Engineer: What is the target, and where does the antibody sit on it?

Analyst: It is a P-II family nitrogen regulator from an Acholeplasmataceae bacterium. The site is mostly helical, with adjoining loops. All structures and binding outcomes here are computational estimates, and none has been measured.

Engineer: The target sequence is MKAVVIVLNDLNYLDEVLEAFVRLGVEGATILDSYGMGKALRDSKSLNYLMKGSIERSIPKETESSKTIFSIVPDNEKADFLIKTIESILYRSESKLVGFLFSLPVSSINPIIKK

The starting antibody Fv is VH: QVQLVQSGAEVKKPGSSVKVSCKASGYTDTSYFMHWVRQAPGQGLEWIGYIKISNGSTEYNQKFKDKATITADESTNTAYMELSSLRSEDTAVYYCARDGGPFRYWGQGTLVTVSS VL: DIQMTQSPSTLSASVGDRVTITCSASSSVVLLHWYQQKPGKAPKLLIYTINNLLSGVPARFSGSGSGTEFTLTISSLQPDDFATYYCHQTKQVPLTFGQGTKVEVK

Modelled complex:
């Protein structure tokens, strides 16, 4: 079983990514608001000096906010299928920074369910 | 080695109903979708609907909403489709297919013939 | 509803030919799949999500496209490849198929 983790920067694709989860029967996805270190440094009054002007690339500002989406997928084949589907969806983006995804082996899952 | 085995061919009179079964075997979890697909003689494929085995939730093609009723028994890993008020145009092969994206696993098909 | 239109409806070809089948969707999709069906048999998945070849499918099969236009290609047709081919979208209910393309011996 694998944890599939998606860091999504191009939020125009959020609904399509979530739709793919539903269509592939992947339930229990968790969605977190997130942002990258670049935004954290730029917005910090004490740390913004670490962003050099000549190195301060033309990073699209709409891609600084992100969502981190993860789910535990028990079937490895379904996990690989989900990964390929999300890659195909996100490859359509014209943004320079679209996002990334990865998977991790999961040793156990312990649902805490009360009657 | 997932395998879908459907019930045998049926010959029915107009106005009657039929219930087709699809049993999944091999190692599977129950968090998948079972789909039903129709193919009339010499025609293409038409999606009818699905059921999620683990919770019984369904979606239907609007064309078949008043014709087909999809159910499942999670304990036996079996899906069912009942066709009501049969007409001659309901004559077709009915397939079950598994998975929530592409249909990787297909049953062998069940021919339903409606004739007087 | 997303309409799927295949071209051509029928294609006559010889062993060794390069075969190209197109599929047009009425709106943009990514969950686009290709199936092969032989007479009296269930459809068989070949390619999922535009261009991902299912394990065990011969490398002569490939998929391409984006947006609303998609292509299935057989690089060198073999005797086992005479069949009907369907595209299929699973983005939006109803999960519609193309009308099919029959590849038959010339």
């Amino acid at each position: 079983m694998k944890a599939v983790v998606i860091v999504l920067n191009d939020l125009n694709y959020l609904d399509e990514v979530l739709e793919a989860f539903v269509r592939l029967g992947v339930e229990g996805a968790t969605i977190l608001d997130s942002y990258g270190m670049g935004k954290a440094l730029r917005d910090s009054k004490s740390l913004n000096y670490l962003m050099k002007g000549s190195i301060e690339r033309s990073i699209p500002k709409e891609t600084e906010s992100s969502k981190t989406i993860f789910s535990i997928v028990p079937d490895n084949e379904k996990a690989d299928f989900l990964i390929k589907t999300i890659e195909s969806i996100l490859y359509r983006s014209e943004s320079k920074l679209v996002g990334f995804l990865f998977s991790l082996p999961v040793s156990s899952i312990n649902p805490i369910i009360k009657k | 080695q997932v395998q879908l085995v459907q019930s045998g061919a049926e010959v029915k009179k107009p106005g009657s109903s039929v219930k087709v079964s699809c049993k999944a075997s091999g190692y599977t979890d129950t968090s998948y979708f079972m789909h039903w697909v129709r193919q009339a003689p010499g025609q293409g494929l038409e999606w009818i609907g699905y059921i999620k085995i683990s919770n019984g939730s369904t979606e239907y093609n609007q064309k078949f909403k008043d014709k087909a009723t999809i159910t499942a028994d999670e304990s036996t890993n079996t899906a069912y489709m009942e066709l009501s008020s049969l007409r001659s145009e309901d004559t077709a092969v009915y397939y079950c297919a598994r998975d929530g994206g592409p249909f990787r696993y297909w049953g062998q098909g069940t021919l339903v013939t409606v004739s007087s | 509803d997303i309409q799927m239109t295949q071209s051509p409806s029928t294609l006559s070809a010889s062993v060794g030919d390069r075969v190209t089948i197109t599929c047009s969707a009425s709106s943009s999709v990514v969950l686009l799949h290709w199936y092969q069906q032989k007479p009296g048999k269930a459809p068989k998945l070949l390619i999922y999500t535009i261009n991902n070849l299912l394990s065990g499918v011969p490398a002569r099969f490939s998929g391409s496209g984006s947006g609303t236009e998609f292509t299935l290609t057989i690089s060198s047709l073999q005797p086992d490849d005479f069949a009907t081919y369907y595209c299929h979208q699973t983005k939006q209910v109803p999960l519609t198929f193309g009308q099919g393309t029959k590849v038959e011996v010339k």

Numbering is sequential along each chain. What does light-chain Y48W+N52E do?

Analyst: Framework Tyr48 rests against target Phe81, and Asn52 in CDR-L2 against target Lys84. The mutant scores below the starting design, our baseline, and has no reliable pose. Tryptophan may be too bulky, but either mutation could be responsible.

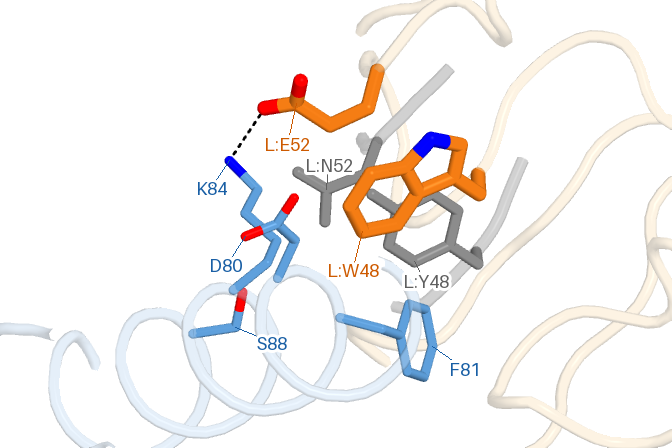
Light-chain Y48W+N52E near target Phe81 and Lys84, with old side chains gray, new ones orange and target residues blue. Only one of the repeated predictions is pictured each time, with dashes for its possible hydrogen bonds; the text counts only contacts that most of the models share.

Engineer: What about heavy-chain G101E?

Analyst: Gly101 in CDR-H3 only grazes target Leu24 and Phe81. The mutation is expected to hurt, and the model cannot place the antibody confidently. A charged side chain may fit poorly beside those hydrophobic residues, or the loop may need glycine's flexibility.

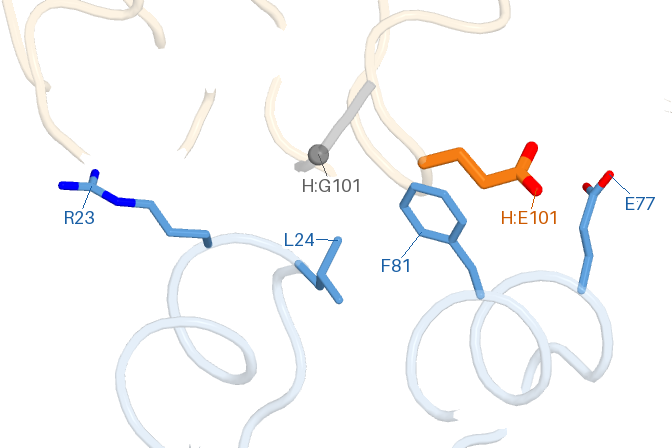
Heavy-chain G101E laid onto the earlier pose, near target Leu24 and Phe81.

Engineer: And heavy-chain G101I with light-chain T49R?

Analyst: Besides that same glycine, this replaces Thr49 in CDR-L2, which packs against target Thr85 and hydrogen-bonds to it. Predicted affinity decreases, with no dependable pose. Both side chains grow, so crowding is plausible at either position.

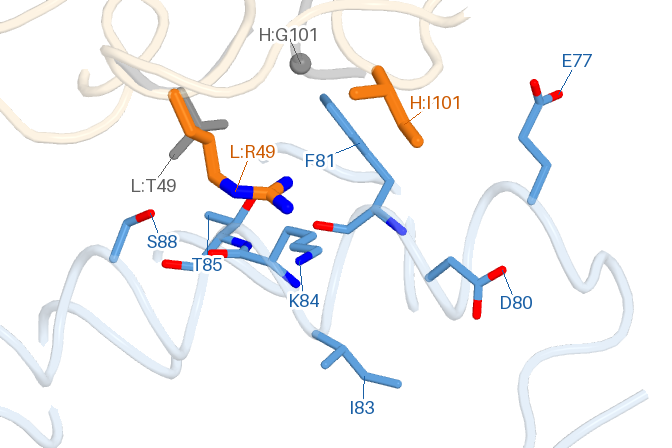
Heavy-chain G101I and light-chain T49R laid onto the earlier pose, near target Phe81, Lys84 and Thr85.

Engineer: How does heavy-chain R104A fare?

Analyst: Arg104 in CDR-H3 forms a salt bridge with target Glu77. The mutant scores level with the baseline and is not kept. Alanine touches target Phe81 instead, while heavy-chain Tyr27 gains a hydrogen bond to target Asp75, perhaps offsetting the lost bridge.

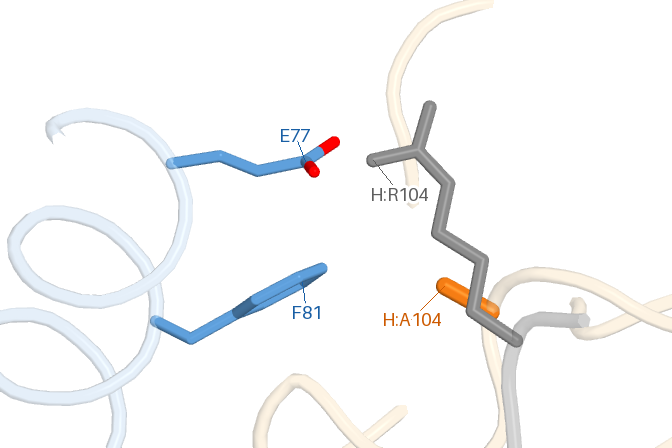
Heavy-chain R104A near target Glu77 and Phe81.

Engineer: What happens with light-chain Y48F?

Analyst: This removes the hydroxyl from the ring lying against target Phe81. Predicted affinity increases, and the mutant becomes the baseline. Phenylalanine contacts both Phe81 and target Lys84, so the ring may settle better between them.

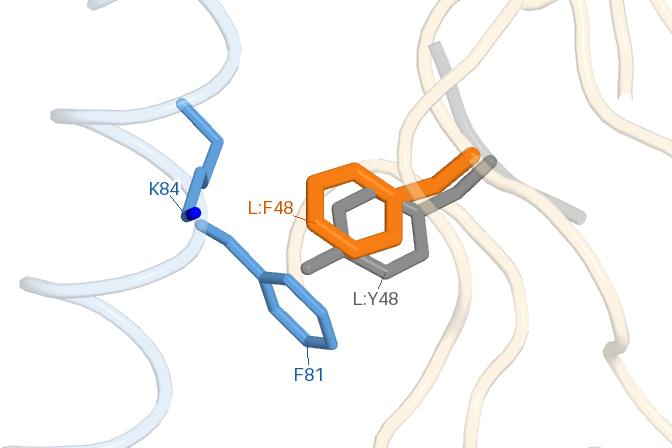
Light-chain Y48F near target Phe81 and Lys84.

Engineer: And adding a hydroxyl, with heavy-chain F33Y?

Analyst: Phe33 in CDR-H1 lies against target Gly25. Predicted affinity hardly moves, so phenylalanine stays. Tyrosine keeps that contact and hydrogen-bonds to target Glu27, but heavy-chain Arg98 ends up near target Lys78, and their repulsion may cancel the gain.

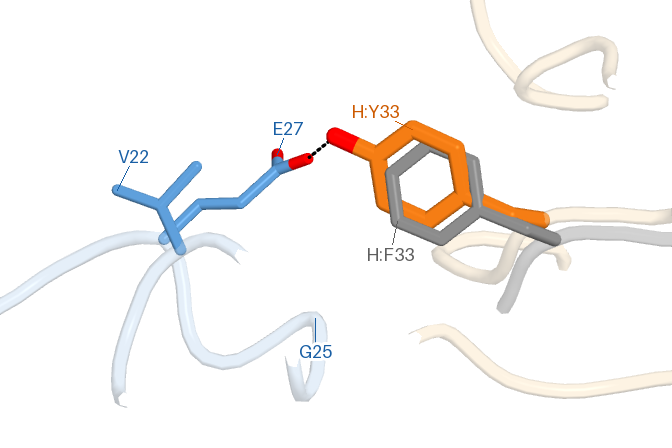
Heavy-chain F33Y near target Gly25 and Glu27.

Engineer: What about light-chain L54Y?

Analyst: Leu54 in CDR-L2 also touches target Phe81. The mutation is expected to help and joins the baseline. Tyrosine retains Phe81 and reaches target Glu77 with both packing and a hydrogen bond, probably suiting a spot where ring and acid sit together. Heavy-chain Tyr105 gives up its own bond to Glu77, while heavy-chain Arg104 gains a salt bridge to target Asp75.

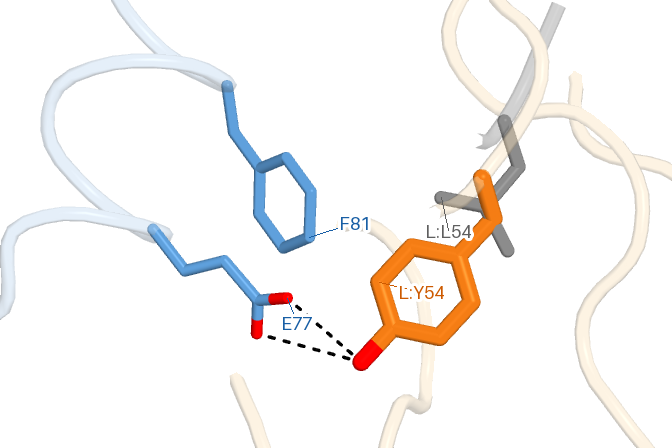
Light-chain L54Y near target Glu77 and Phe81.

Engineer: What does light-chain V30S do?

Analyst: Val30 in CDR-L1 nestles against target Ser88, Ile89 and Arg92. The mutant scores far below the baseline. Serine loses all that packing and hydrogen-bonds to target Glu16, apparently a poor exchange for nonpolar contact with the helix.

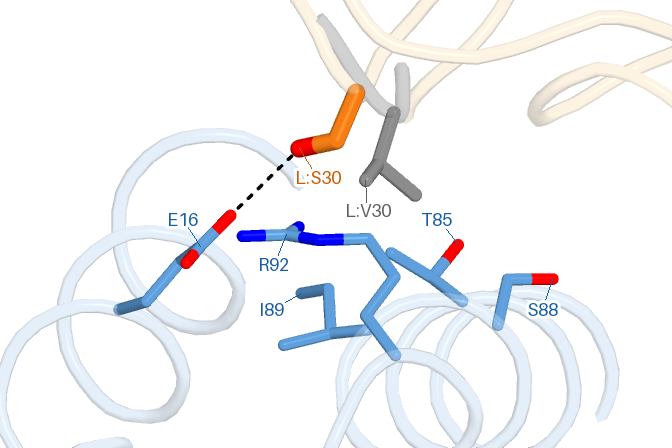
Light-chain V30S near target Glu16, Ser88, Ile89 and Arg92.

Engineer: And heavy-chain D29Q+K52R?

Analyst: Asp29 in CDR-H1 has no consistent target contact, while Lys52 in CDR-H2 pairs with target Glu27. The pair is expected to make little difference and is left out. Arginine preserves the salt bridge, and glutamine touches target Asp75. Target Lys78 gains a bridge to heavy-chain Asp99 but also comes near positive heavy-chain Arg104, possibly an even trade.

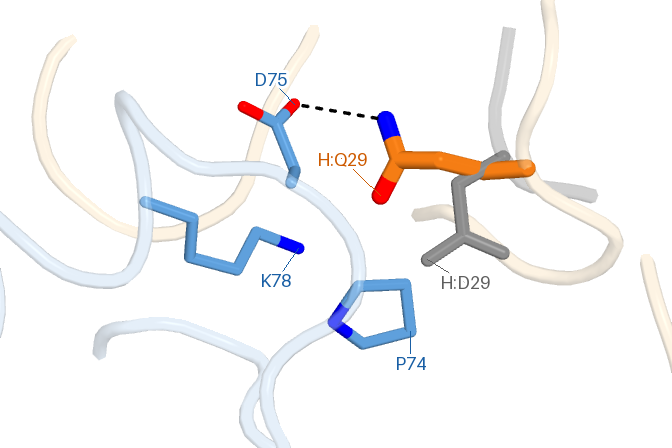
Heavy-chain D29Q near target Pro74, Asp75 and Lys78.

Engineer: How about heavy-chain F33H with light-chain V30S?

Analyst: Phe33 covers target Gly25, and Val30 meets the helix around target Ile89. Predicted affinity decreases sharply. Histidine holds no lasting contact, serine again turns to target Glu16, and light-chain Leu31 leaves target Thr85, though hydrogen bonds appear elsewhere. V30S alone already scores far below the baseline, so histidine's share is unclear.

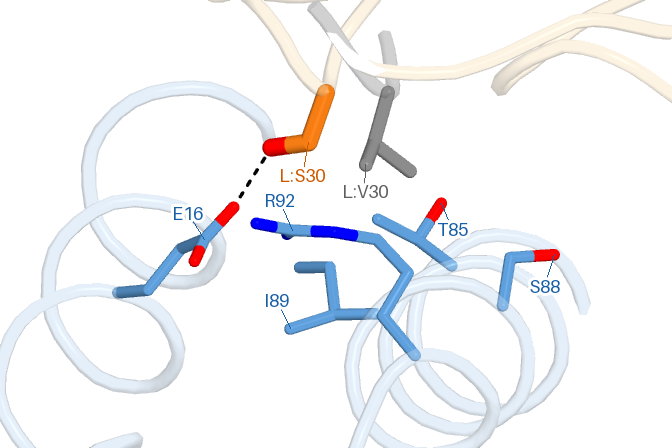
Light-chain V30S near target Glu16, Thr85 and Ile89.

Engineer: What if light-chain F48Y restores the tyrosine?

Analyst: Phe48 sits against target Phe81 and Lys84. The mutant scores about the same as the baseline, which keeps phenylalanine. Tyrosine now makes both contacts too, so the earlier preference for phenylalanine looks uncertain or dependent on its surroundings.

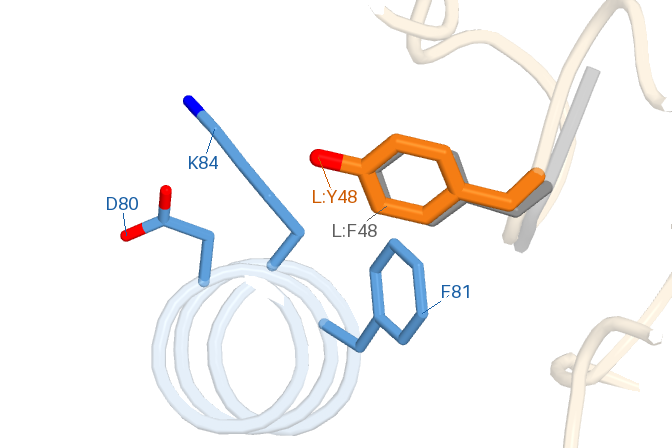
Light-chain F48Y near target Phe81 and Lys84.

Engineer: And heavy-chain D99E with light-chain V30D?

Analyst: Asp99 in CDR-H3 lies near the like-charged target Asp75, and Val30 supplies the packing around target Ile89. Together the mutations are expected to hurt. Glu99 bridges to target Lys78 but remains near Asp75. Asp30 bridges to target Arg92 but approaches the negative target Glu16. Losing valine's packing is a likely cause, as with serine, though neither mutation is isolated.

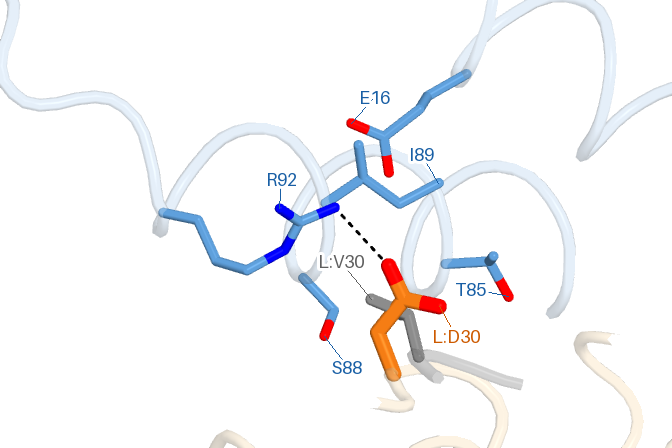
Light-chain V30D near target Glu16, Ile89 and Arg92.

Engineer: What comes of heavy-chain D29F?

Analyst: Asp29 still has no regular partner on the target. The mutant scores far below the baseline, without a trustworthy pose. The contacts do not explain this, although glutamine's neutral showing alongside K52R suggests the position accepts a polar side chain more readily than a hydrophobic ring.

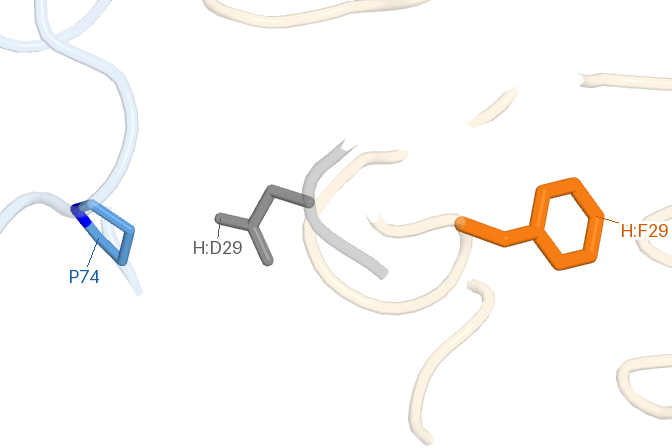
Heavy-chain D29F laid onto the earlier pose, near target Pro74.

Engineer: And light-chain T49E?

Analyst: Thr49 has its hydrogen bond and packing with target Thr85. The mutation is expected to hurt badly, and no convincing pose emerges. Glutamate may be too long or too charged for this close contact, which would also fit the earlier mutant containing arginine here.

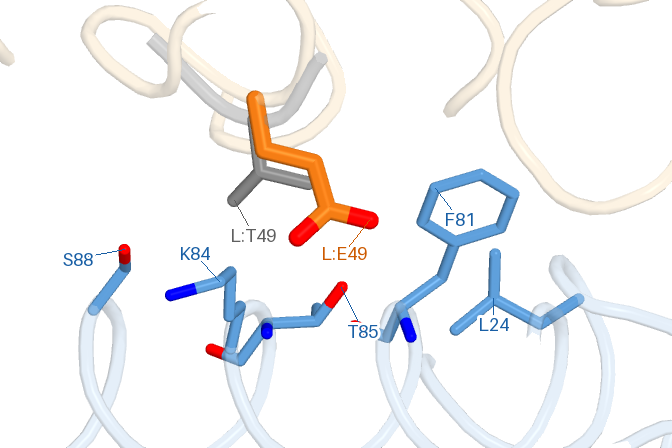
Light-chain T49E near target Phe81, Lys84 and Thr85.

Engineer: What about light-chain L31E+T49V?

Analyst: Leu31 in CDR-L1 touches target Arg23, Leu24 and Thr85, and Thr49 shares Thr85. Predicted affinity increases, and both mutations enter the baseline. Glu31 forms a salt bridge with Arg23 and still contacts Thr85. Val49, similar to threonine in shape, gives up the hydrogen bond but packs against target Lys84 and Thr85.

Elsewhere, heavy-chain Ser31 and Asp99 gain bonds to target Gly25 and Lys78, respectively. Lost contacts include light-chain Val30 with target Arg92 and light-chain Lys91 with target Glu19. Charge pairing and a snug fit may both contribute, but neither mutation can be credited alone.

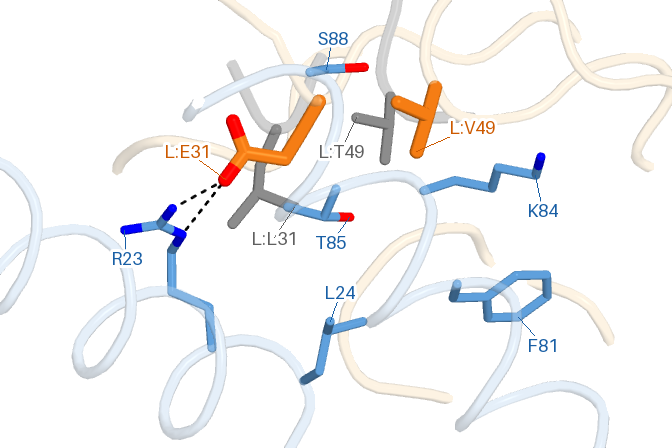
Light-chain L31E+T49V near target Arg23, Lys84 and Thr85.

Engineer: How does heavy-chain Y105R compare?

Analyst: Tyr105 in CDR-H3 now just brushes target Glu77. Predicted affinity is essentially unchanged, so tyrosine stays. Arginine also barely reaches Glu77, forming no salt bridge. Heavy-chain Asp29 and Ser31 lose bonds to target Lys78 and Gly25, respectively, at no evident cost.

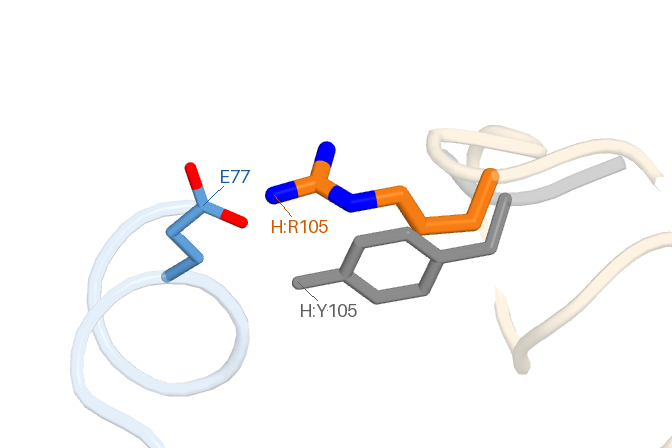
Heavy-chain Y105R near target Glu77.

Engineer: And heavy-chain Y27Q?

Analyst: Tyr27 in CDR-H1 makes only glancing contact with target Asp75. The mutant scores on a par with the baseline and is not adopted. Glutamine finds no stable partner, suggesting that this position contributes little.

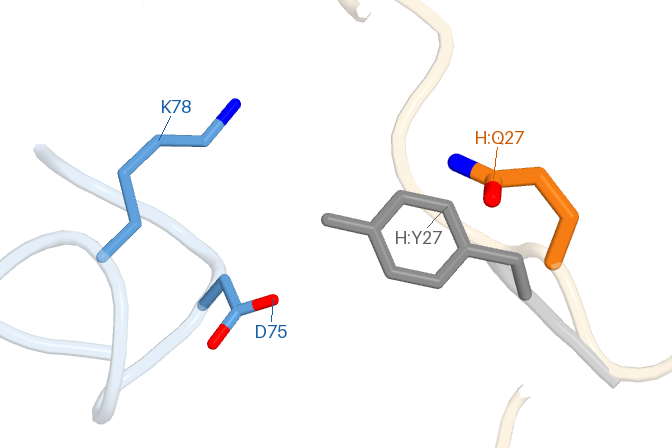
Heavy-chain Y27Q near target Asp75 and Lys78.

Engineer: Which design comes out best overall?

Analyst: The one carrying light-chain L31E+Y48F+T49V+L54Y. It scores far above the start, with a moderately confident predicted interface. Its sequence is VH: QVQLVQSGAEVKKPGSSVKVSCKASGYTDTSYFMHWVRQAPGQGLEWIGYIKISNGSTEYNQKFKDKATITADESTNTAYMELSSLRSEDTAVYYCARDGGPFRYWGQGTLVTVSS VL: DIQMTQSPSTLSASVGDRVTITCSASSSVVELHWYQQKPGKAPKLLIFVINNLYSGVPARFSGSGSGTEFTLTISSLQPDDFATYYCHQTKQVPLTFGQGTKVEVK

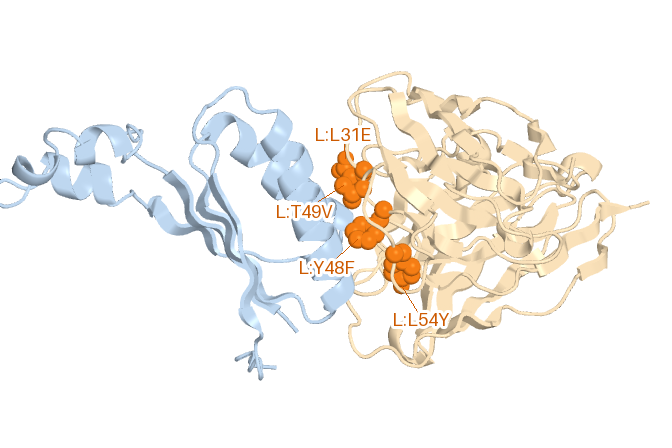
The whole final complex, with the target pale blue, the binder pale orange and side chains that differ from the start as orange spheres.

Engineer: So what does this target want from a binder?

Analyst: The predictions favor close packing along the helix carrying target Phe81, Lys84, Thr85 and Ile89. That means light-chain valine at 30, phenylalanine or tyrosine at 48, and tyrosine at 54 to reach target Glu77 as well. They also favor compact light-chain Val49 together with Glu31, whose charge complements target Arg23.

On the heavy chain, Pro102 lies against target Phe81 and Phe33 against target Gly25. Lys52 pairs with target Glu27, Asp29 and Asp99 with target Lys78, and Arg104 with target Asp75 and Glu77, although extra polar contacts alone often bring no predicted gain.

The predictions argue against serine or aspartate at light-chain 30, long charged side chains at light-chain 49, replacing heavy-chain Gly101 with something large, and phenylalanine at heavy-chain 29.